Student: The target is a T9SS type A sorting domain-containing protein from Lewinellaceae, possibly a single domain of it: MNVFPNPSDGRLNLVFPEGFEGGYLVRDLQGREIHKSGIISGSGPFEADLQELRSGVYFIQAVDEVTGKAYSAKFLIK

The starting binder is this nanobody: QVQLQESGGGLVQAGGSLRLSCAASGSTLSRFIIGWYRQAPGKEREQVAGINRGGGTYYADSVKGRFTISRDNDTVYLQMNSLKPEDTAVYYCAAYLIRRGRRGGFDDYWGQGTQVTVSS

This is the structural model for those sequences.
């Protein structure tokens, strides 16, 4: 899973491996869930508009229901 | 509110085997995608295995051929064979529920972990 740009102004692109089916969620440093996707299919790019979030470090976690593989990344909103 | 409990950890000599179990209280695991993770001292937590709802599996390269994930309705297992000192870690079970509908996405649930120690 690639997440860009990083740092971001809050507009993110997510690219997954081919055949991805699943979802993702975004958490802050305290582990609080602040955003979750609907069900997504394909490698992307998928756009996420997080411009309402304050500047800071966030974590994204995704899980692929086809393979059972999970992905994680850290990103910065400026 | 799903609570997960791992069991089966312990001390084993290199080359040995252990079988970890993960069970949920208050629910069955049949609707969940399940992952086994480990975290060694000073390292980031890593996924070592996963199993989808239909029985499809994922393994990290570092454990492929040595570890086997399996499931029934109530319990998920991690059979760990040919254990090495570098497999020493706290092992965690995670369960993911992916939901359809207007608030689709997923929820995750985590166990407290079980220690696995492999002596040389």
């Amino acid at each position: 899973m690639n997440v860009f740009p990083n740092p971001s102004d809050g507009r993110l692109n997510l690219v997954f491996p081919e055949g991805f089916e699943g979802g993702y969620l975004v958490r802050d440093l305290q582990g609080r869930e602040i955003h979750k996707s609907g069900i997504i299919s394909g490698s992307g790019p998928f756009e996420a508009d997080l411009q309402e979030l304050r500047s800071g470090v966030y974590f994204i976690q995704a899980v692929d229901e086809v393979t059972g593989k999970a992905y994680s990344a850290k990103f910065l909103i400026k | 509110q799903v609570q997960l409990q791992e069991s089966g950890g312990g001390l084993v000599q290199a080359g040995g085997s252990l079988r970890l179990s993960c069970a949920a209280s208050g629910s069955t695991l049949s609707r969940f995608i399940i992952g086994w993770y480990r975290q060694a001292p000073g390292k980031e937590r890593e996924q070592v295995a996963g199993i989808n709802r239909g029985g499809g599996t994922y393994y990290a390269d570092s454990v492929k051929g040595r570890f086997t994930i399996s499931r029934d309705n109530d319990t998920v297992y991690l059979q760990m064979n040919s254990l090495k000192p570098e497999d020493t870690a706290v092992y965690y079970c995670a369960a993911y529920l992916i939901r359809r509908g207007r608030r689709g996405g997923f929820d995750d649930y985590w166990g407290q972990g079980t220690q696995v120690t492999v002596s040389s």

How does it sit on the target?

Tutor: All structures and binding effects here come from computer modelling rather than measurement. Numbering runs sequentially along each chain, without an antibody scheme.

In the binder's CDR3, F106 lies across target strand residues G23, Y24, L25 and V63, I98 rests against target G22 and I39, and Y96 hydrogen-bonds to target Q61. Binder D107 and D108 form salt bridges with target K36 and R27, respectively. Around the target's E65–T67 loop and its flanking strands sit binder I33 from CDR1, N52 and Y58 from CDR2, and framework Q47.

Student: What does the first substitution, G50A in CDR2, do?

Tutor: It is predicted to be tolerated. Glycine only grazes target T67 and G68, while the added methyl rests on G68 without evident benefit. The starting design remains the parent sequence, the best so far, on which the next step builds.

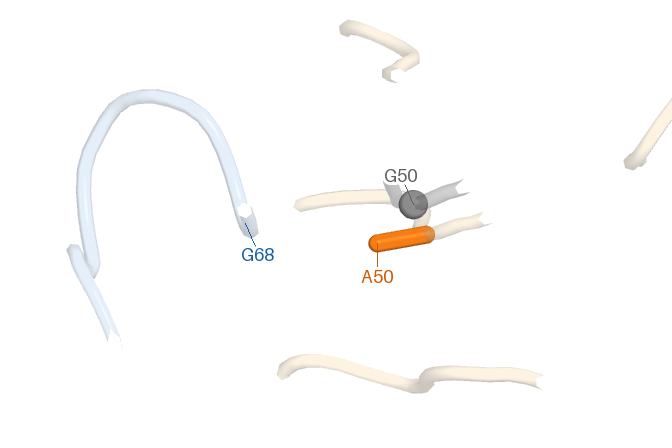
G50A beside target G68, with the old residue in gray, the new in orange and the target in blue. The close-ups each come from a single predicted structure, whose polar contacts are dashed; the discussion ignores those that don't recur across predictions.

Student: And Y58F, also in CDR2?

Tutor: Predicted binding is about the same. Either ring lies against target K69, suggesting that this contact needs no hydroxyl. Tyrosine stays.

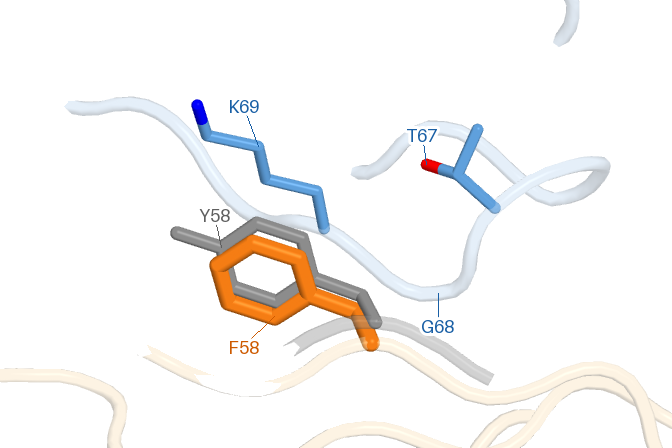
Y58F with target T67, G68 and K69.

Student: What about reversing a CDR3 charge with R103D?

Tutor: That is predicted to be tolerated. Neither residue holds a steady contact with the target, which may explain the indifference. The parent sequence is unchanged.

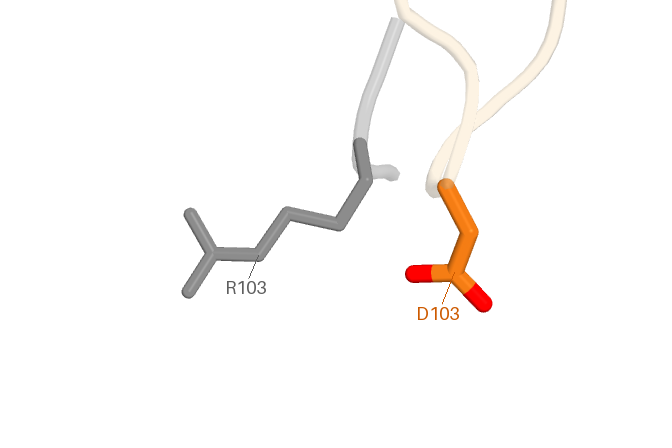
R103D, with no target residue near enough to show.

Student: How does N52S in CDR2 fare?

Tutor: It is predicted to improve binding. Asparagine hydrogen-bonds to the backbone of target E65 and V66, whereas serine keeps just the V66 bond, along with the packing there. A smaller polar side chain may simply fit this loop better. N52S is carried forward.

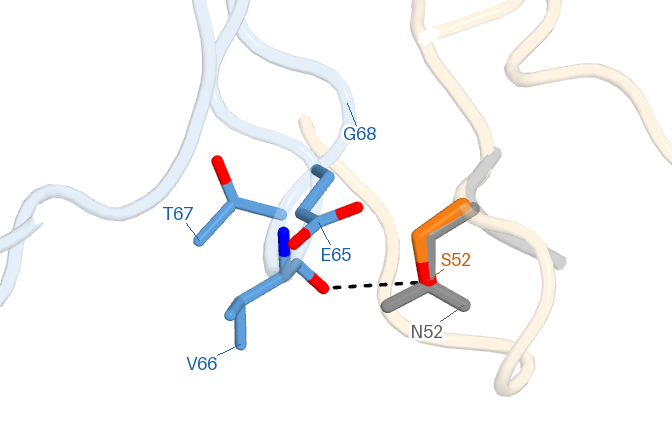
N52S beside target E65, V66, T67 and G68.

Student: What happens with D108E in CDR3?

Tutor: This gives a better predicted binder. The longer acid trades the salt bridge with target R27 for a hydrogen bond to target Q61, which binder Y96 gives up. Binder S52 and Y58 also settle against target T67, and binder I98 against target E65, so the extra reach may let the whole interface seat better. The parent sequence now carries N52S/D108E.

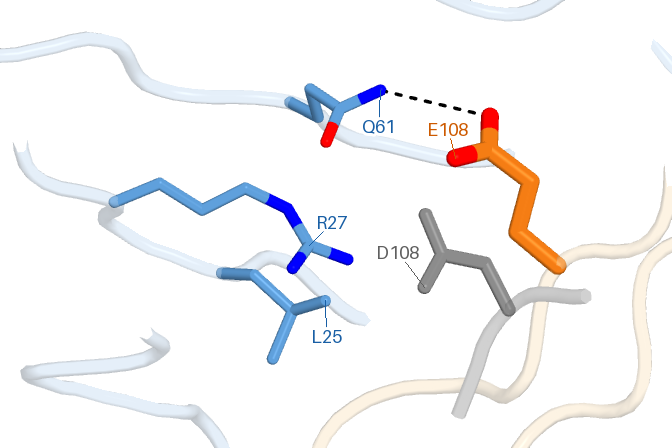
D108E with target L25, R27 and Q61.

Student: And S52T/G104E/G105E, spanning CDR2 and CDR3?

Tutor: Together they are predicted to impair binding. Threonine touches the target loop but lacks serine's hydrogen bond to target V66. Binder E104 gains packing on target I39, while E105 loses glycine's backbone hydrogen bond with target S37. Either lost bond could matter, but this step cannot separate the substitutions, and none is kept.

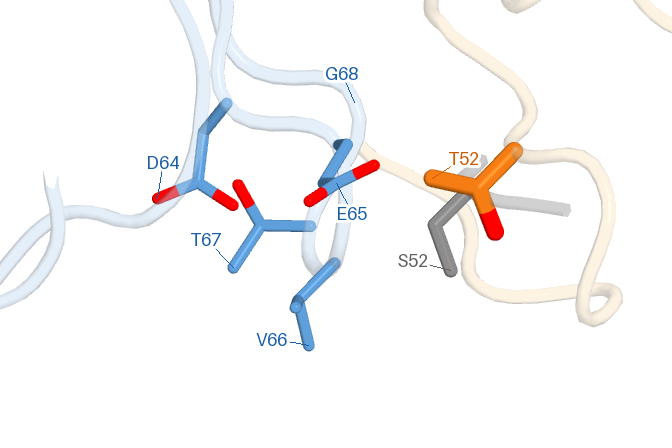
S52T beside target residues D64 through G68.

Student: What does G105L do by itself?

Tutor: It makes a poorer predicted binder. Leucine only brushes target K36 and S37, and the backbone bond to S37 disappears again. Glycine probably permits a close approach or backbone shape that larger residues hinder, and it stays.

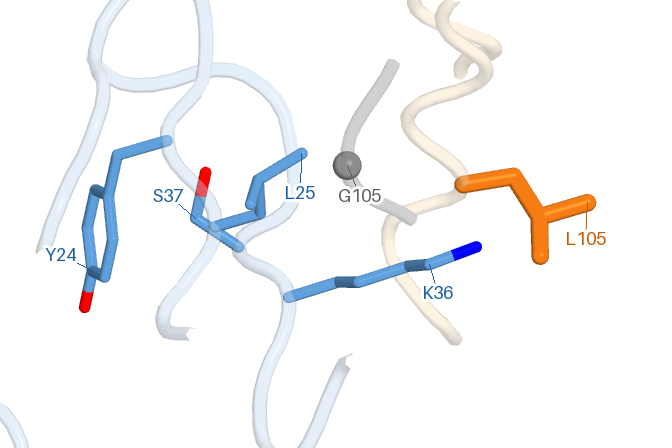
G105L with target Y24, L25, K36 and S37.

Student: How about R103N?

Tutor: This step is predicted to be damaging and is not kept. In the current parent sequence, the backbone of R103 hydrogen-bonds to target K36, while asparagine makes no lasting contact. Packing on target T67 and E65 also recedes. Since aspartate is tolerated in the starting design, the effect may depend on the surrounding sequence.

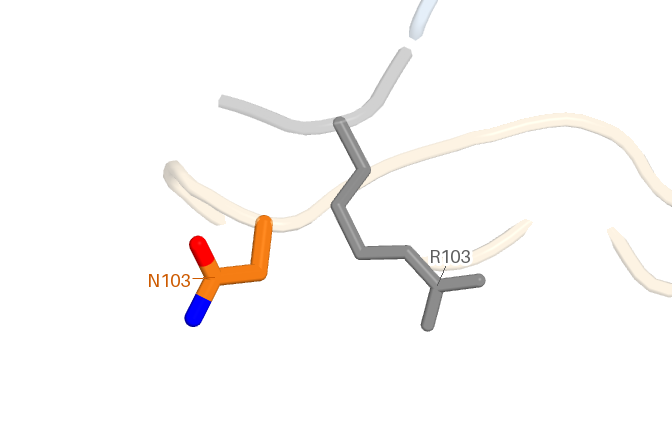
R103N, with the old binder laid onto the new pose and no target residue close enough to draw.

Student: What follows from R100L, also in CDR3?

Tutor: It is predicted to impair binding greatly. Leucine preserves the packing on target I39 but cannot replace arginine's salt bridge with target E65. Binder R99 also loses its bridge to target E33, and binder G105 its bond with target S37. Arginine, which stays, may anchor much of CDR3.

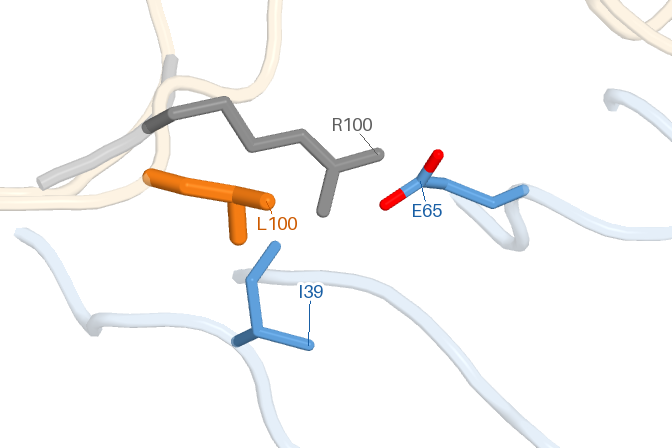
R100L with target I39 and E65.

Student: Back in CDR2, what about S52H?

Tutor: The result is a far poorer predicted binder. Histidine bonds to the backbone of target E65 instead of V66 and loses the packing on target T67. The ring is probably too bulky to sit as serine does, so serine remains.

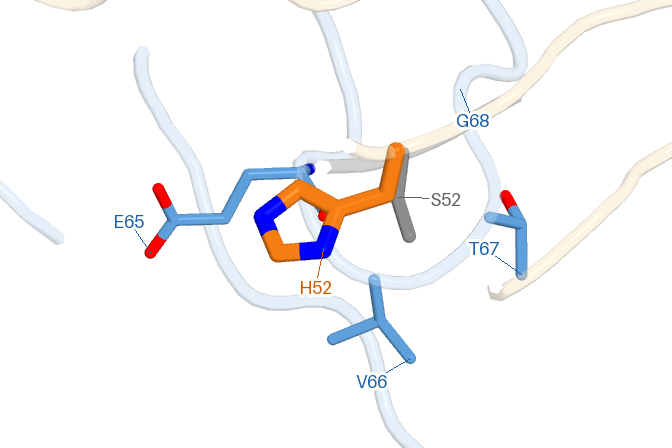
S52H beside target E65, V66, T67 and G68.

Student: And F106M in CDR3?

Tutor: It is predicted to impair binding. Methionine still covers target G23, Y24, L25 and V63, but misses Q61 and A62, which phenylalanine reaches in the parent sequence. A broad, rigid ring seems to suit this strand surface better than a flexible chain. Phenylalanine is retained.

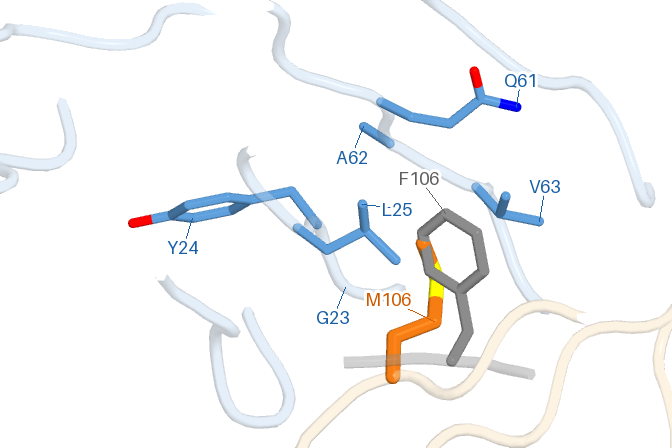
F106M against target G23, Y24, L25, Q61, A62 and V63.

Student: What comes of S52N/R103Y/F106H?

Tutor: The combination is predicted to be severely damaging and is dropped. No reliable binding position emerges, so the new contacts are unknown. Undoing N52S and putting a polar ring on a largely hydrophobic patch are plausible causes, but R103Y could contribute too.

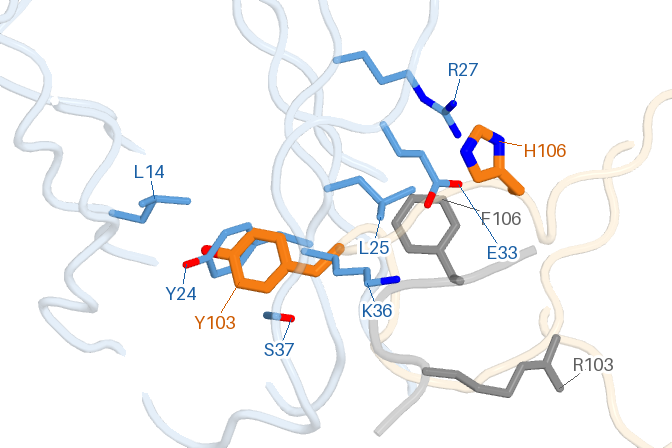
F106H and R103Y laid onto the earlier design's pose, near target residues including Y24, L25, K36 and S37.

Student: How does Y58V compare with the parent sequence?

Tutor: It is a poorer predicted binder. Valine still meets target K69 but loses both the packing and the backbone hydrogen bond with target T67. Given that phenylalanine is tolerated in the starting design, an aromatic ring may be what helps here. Tyrosine stays.

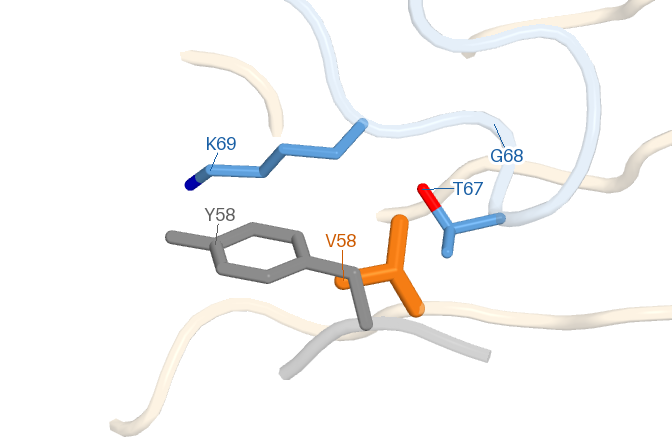
Y58V with target T67, G68 and K69.

Student: What about G54D/G101S/R103N, across CDR2 and CDR3?

Tutor: This step is predicted to be advantageous, and all three substitutions join the parent sequence. Positions 54 and 101 have no steady target contact before or after, and N103 merely skims target K36, losing the backbone bond. Elsewhere, binder E108 gains a salt bridge with target R27, while binder S52 leaves target T67. However, that bridge also appears with R103N alone, a poorer predicted binder, so the contacts do not explain the gain.

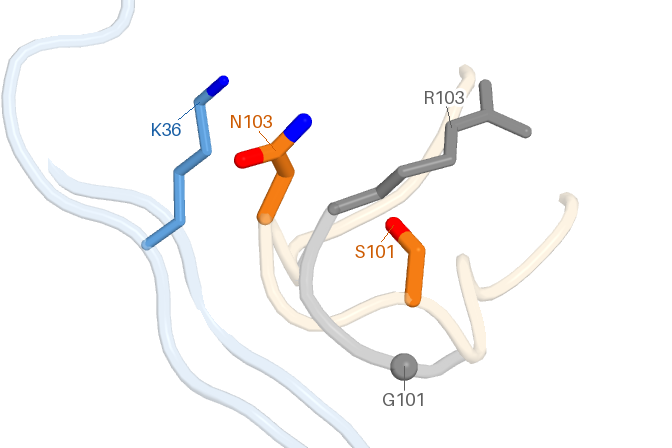
R103N and G101S with target K36.

Student: And I33N/G50Y/I98V, one in each CDR?

Tutor: They are predicted to impair binding severely and are not kept. The variant cannot be placed on the target with confidence. In the parent sequence, I33 lies against target V63, E65 and G68, and binder I98 against target G22, I39 and E65. Weakening that packing or crowding position 50 could be responsible.

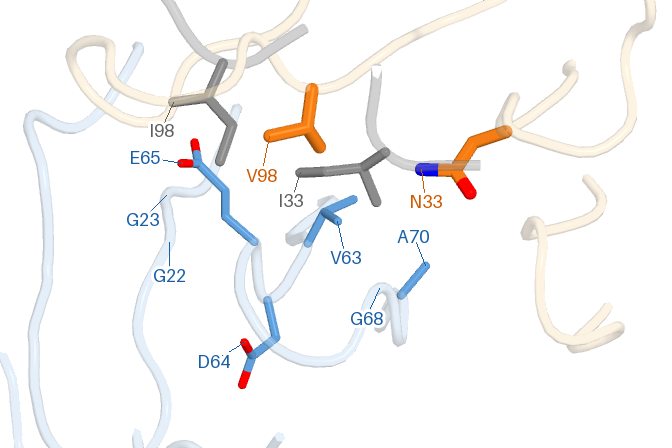
I98V and I33N with target residues including G22, V63, E65 and G68.

Student: What is the effect of G56S/Y58F/I98R in CDR2 and CDR3?

Tutor: It yields a much poorer predicted binder, so the parent sequence stands. Position 56 stays peripheral, and F58 loses the contacts with target T67. Binder R98 leaves target G22 and, along with binder R53, forms a salt bridge to target E65, while binder R100 loses its own. Competition for that acid may unsettle CDR3, though no substitution is isolated here.

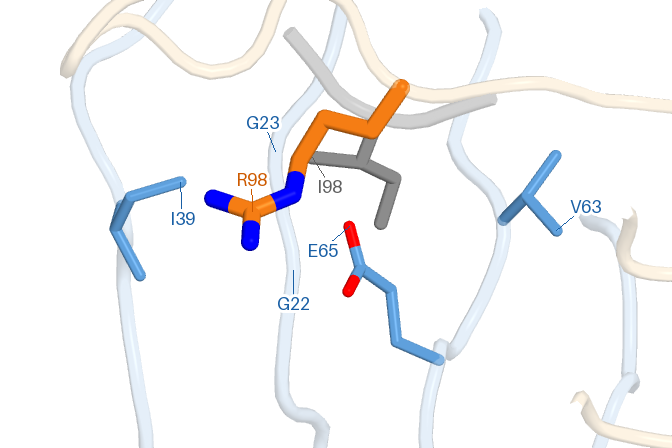
I98R with target G22, G23, I39, V63 and E65.

Student: What does G56Y do?

Tutor: It is predicted to be damaging, and glycine stays. Both residues only graze target V66 and T67, so local contacts explain little. Binder Y58 loses its packing on target T67, and binder I98 shifts from target G22 to V63, hinting at an indirect disturbance.

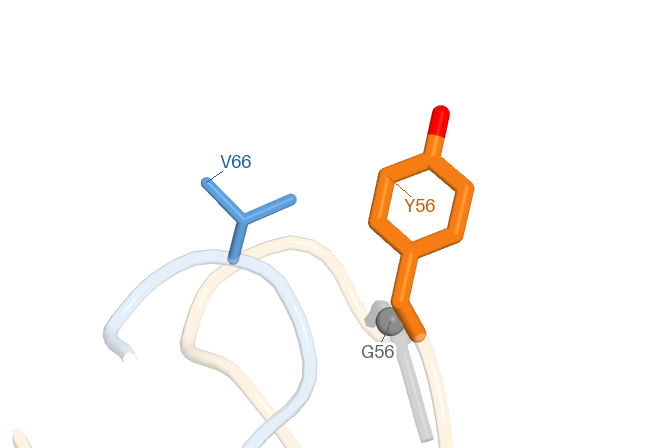
G56Y near target V66.

Student: And G56A/Y58D/R100K?

Tutor: This is a far poorer predicted binder and is set aside. Binder A56 hardly meets the target. Binder D58 gains a salt bridge with target K69 but loses the contacts with target T67, and binder K100, though still positive, fails to keep the bridge to target E65. The new charge pair apparently cannot offset the losses, although their separate shares are unknown.

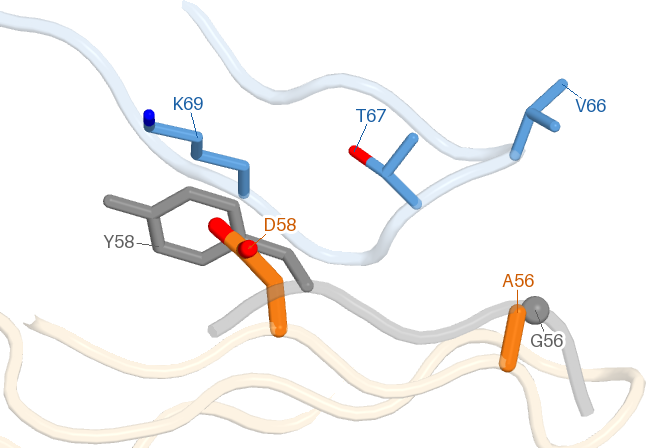
Y58D and G56A with target V66, T67 and K69.

Student: Which design comes out best overall?

Tutor: The one carrying N52S/G54D/G101S/R103N/D108E is a far better predicted binder than the start, with a confidently modelled interface. Its sequence is: QVQLQESGGGLVQAGGSLRLSCAASGSTLSRFIIGWYRQAPGKEREQVAGISRDGGTYYADSVKGRFTISRDNDTVYLQMNSLKPEDTAVYYCAAYLIRRSRNGGFDEYWGQGTQVTVSS

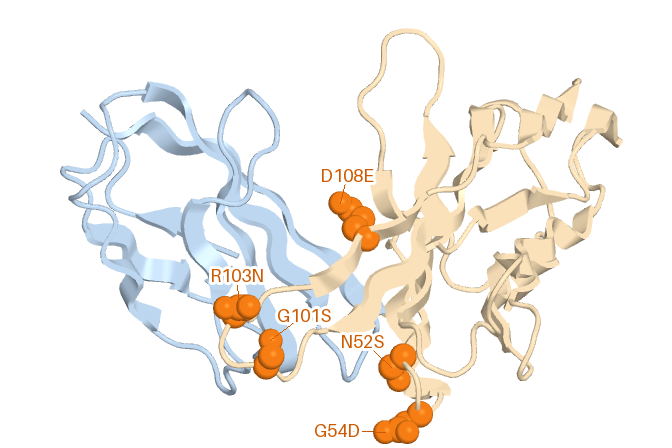
The whole final complex, with the target in pale blue, the binder in pale orange and side chains that differ from the start as orange spheres.

Student: So what does this target want from a binder?

Tutor: On the target's strands, the predictions favor hydrophobic cover from binder F106, supported by Y96, I98 and I33. Along the target's E65–T67 loop, they favor a small polar serine at binder position 52 and an aromatic ring at 58, while binder Q47 bonds to the backbone just beyond. They also favor long charged side chains: binder R100 for target E65, and binder E108 for target Q61 and R27. Glycine at binder position 105 preserves the backbone bond with target S37.

The predictions argue against bulk at binder positions 52, 56 and 105, removing the rings at 58 and 106, and replacing the arginine at 100. An added salt bridge does not assure better predicted binding when existing packing and backbone bonds are lost along the way.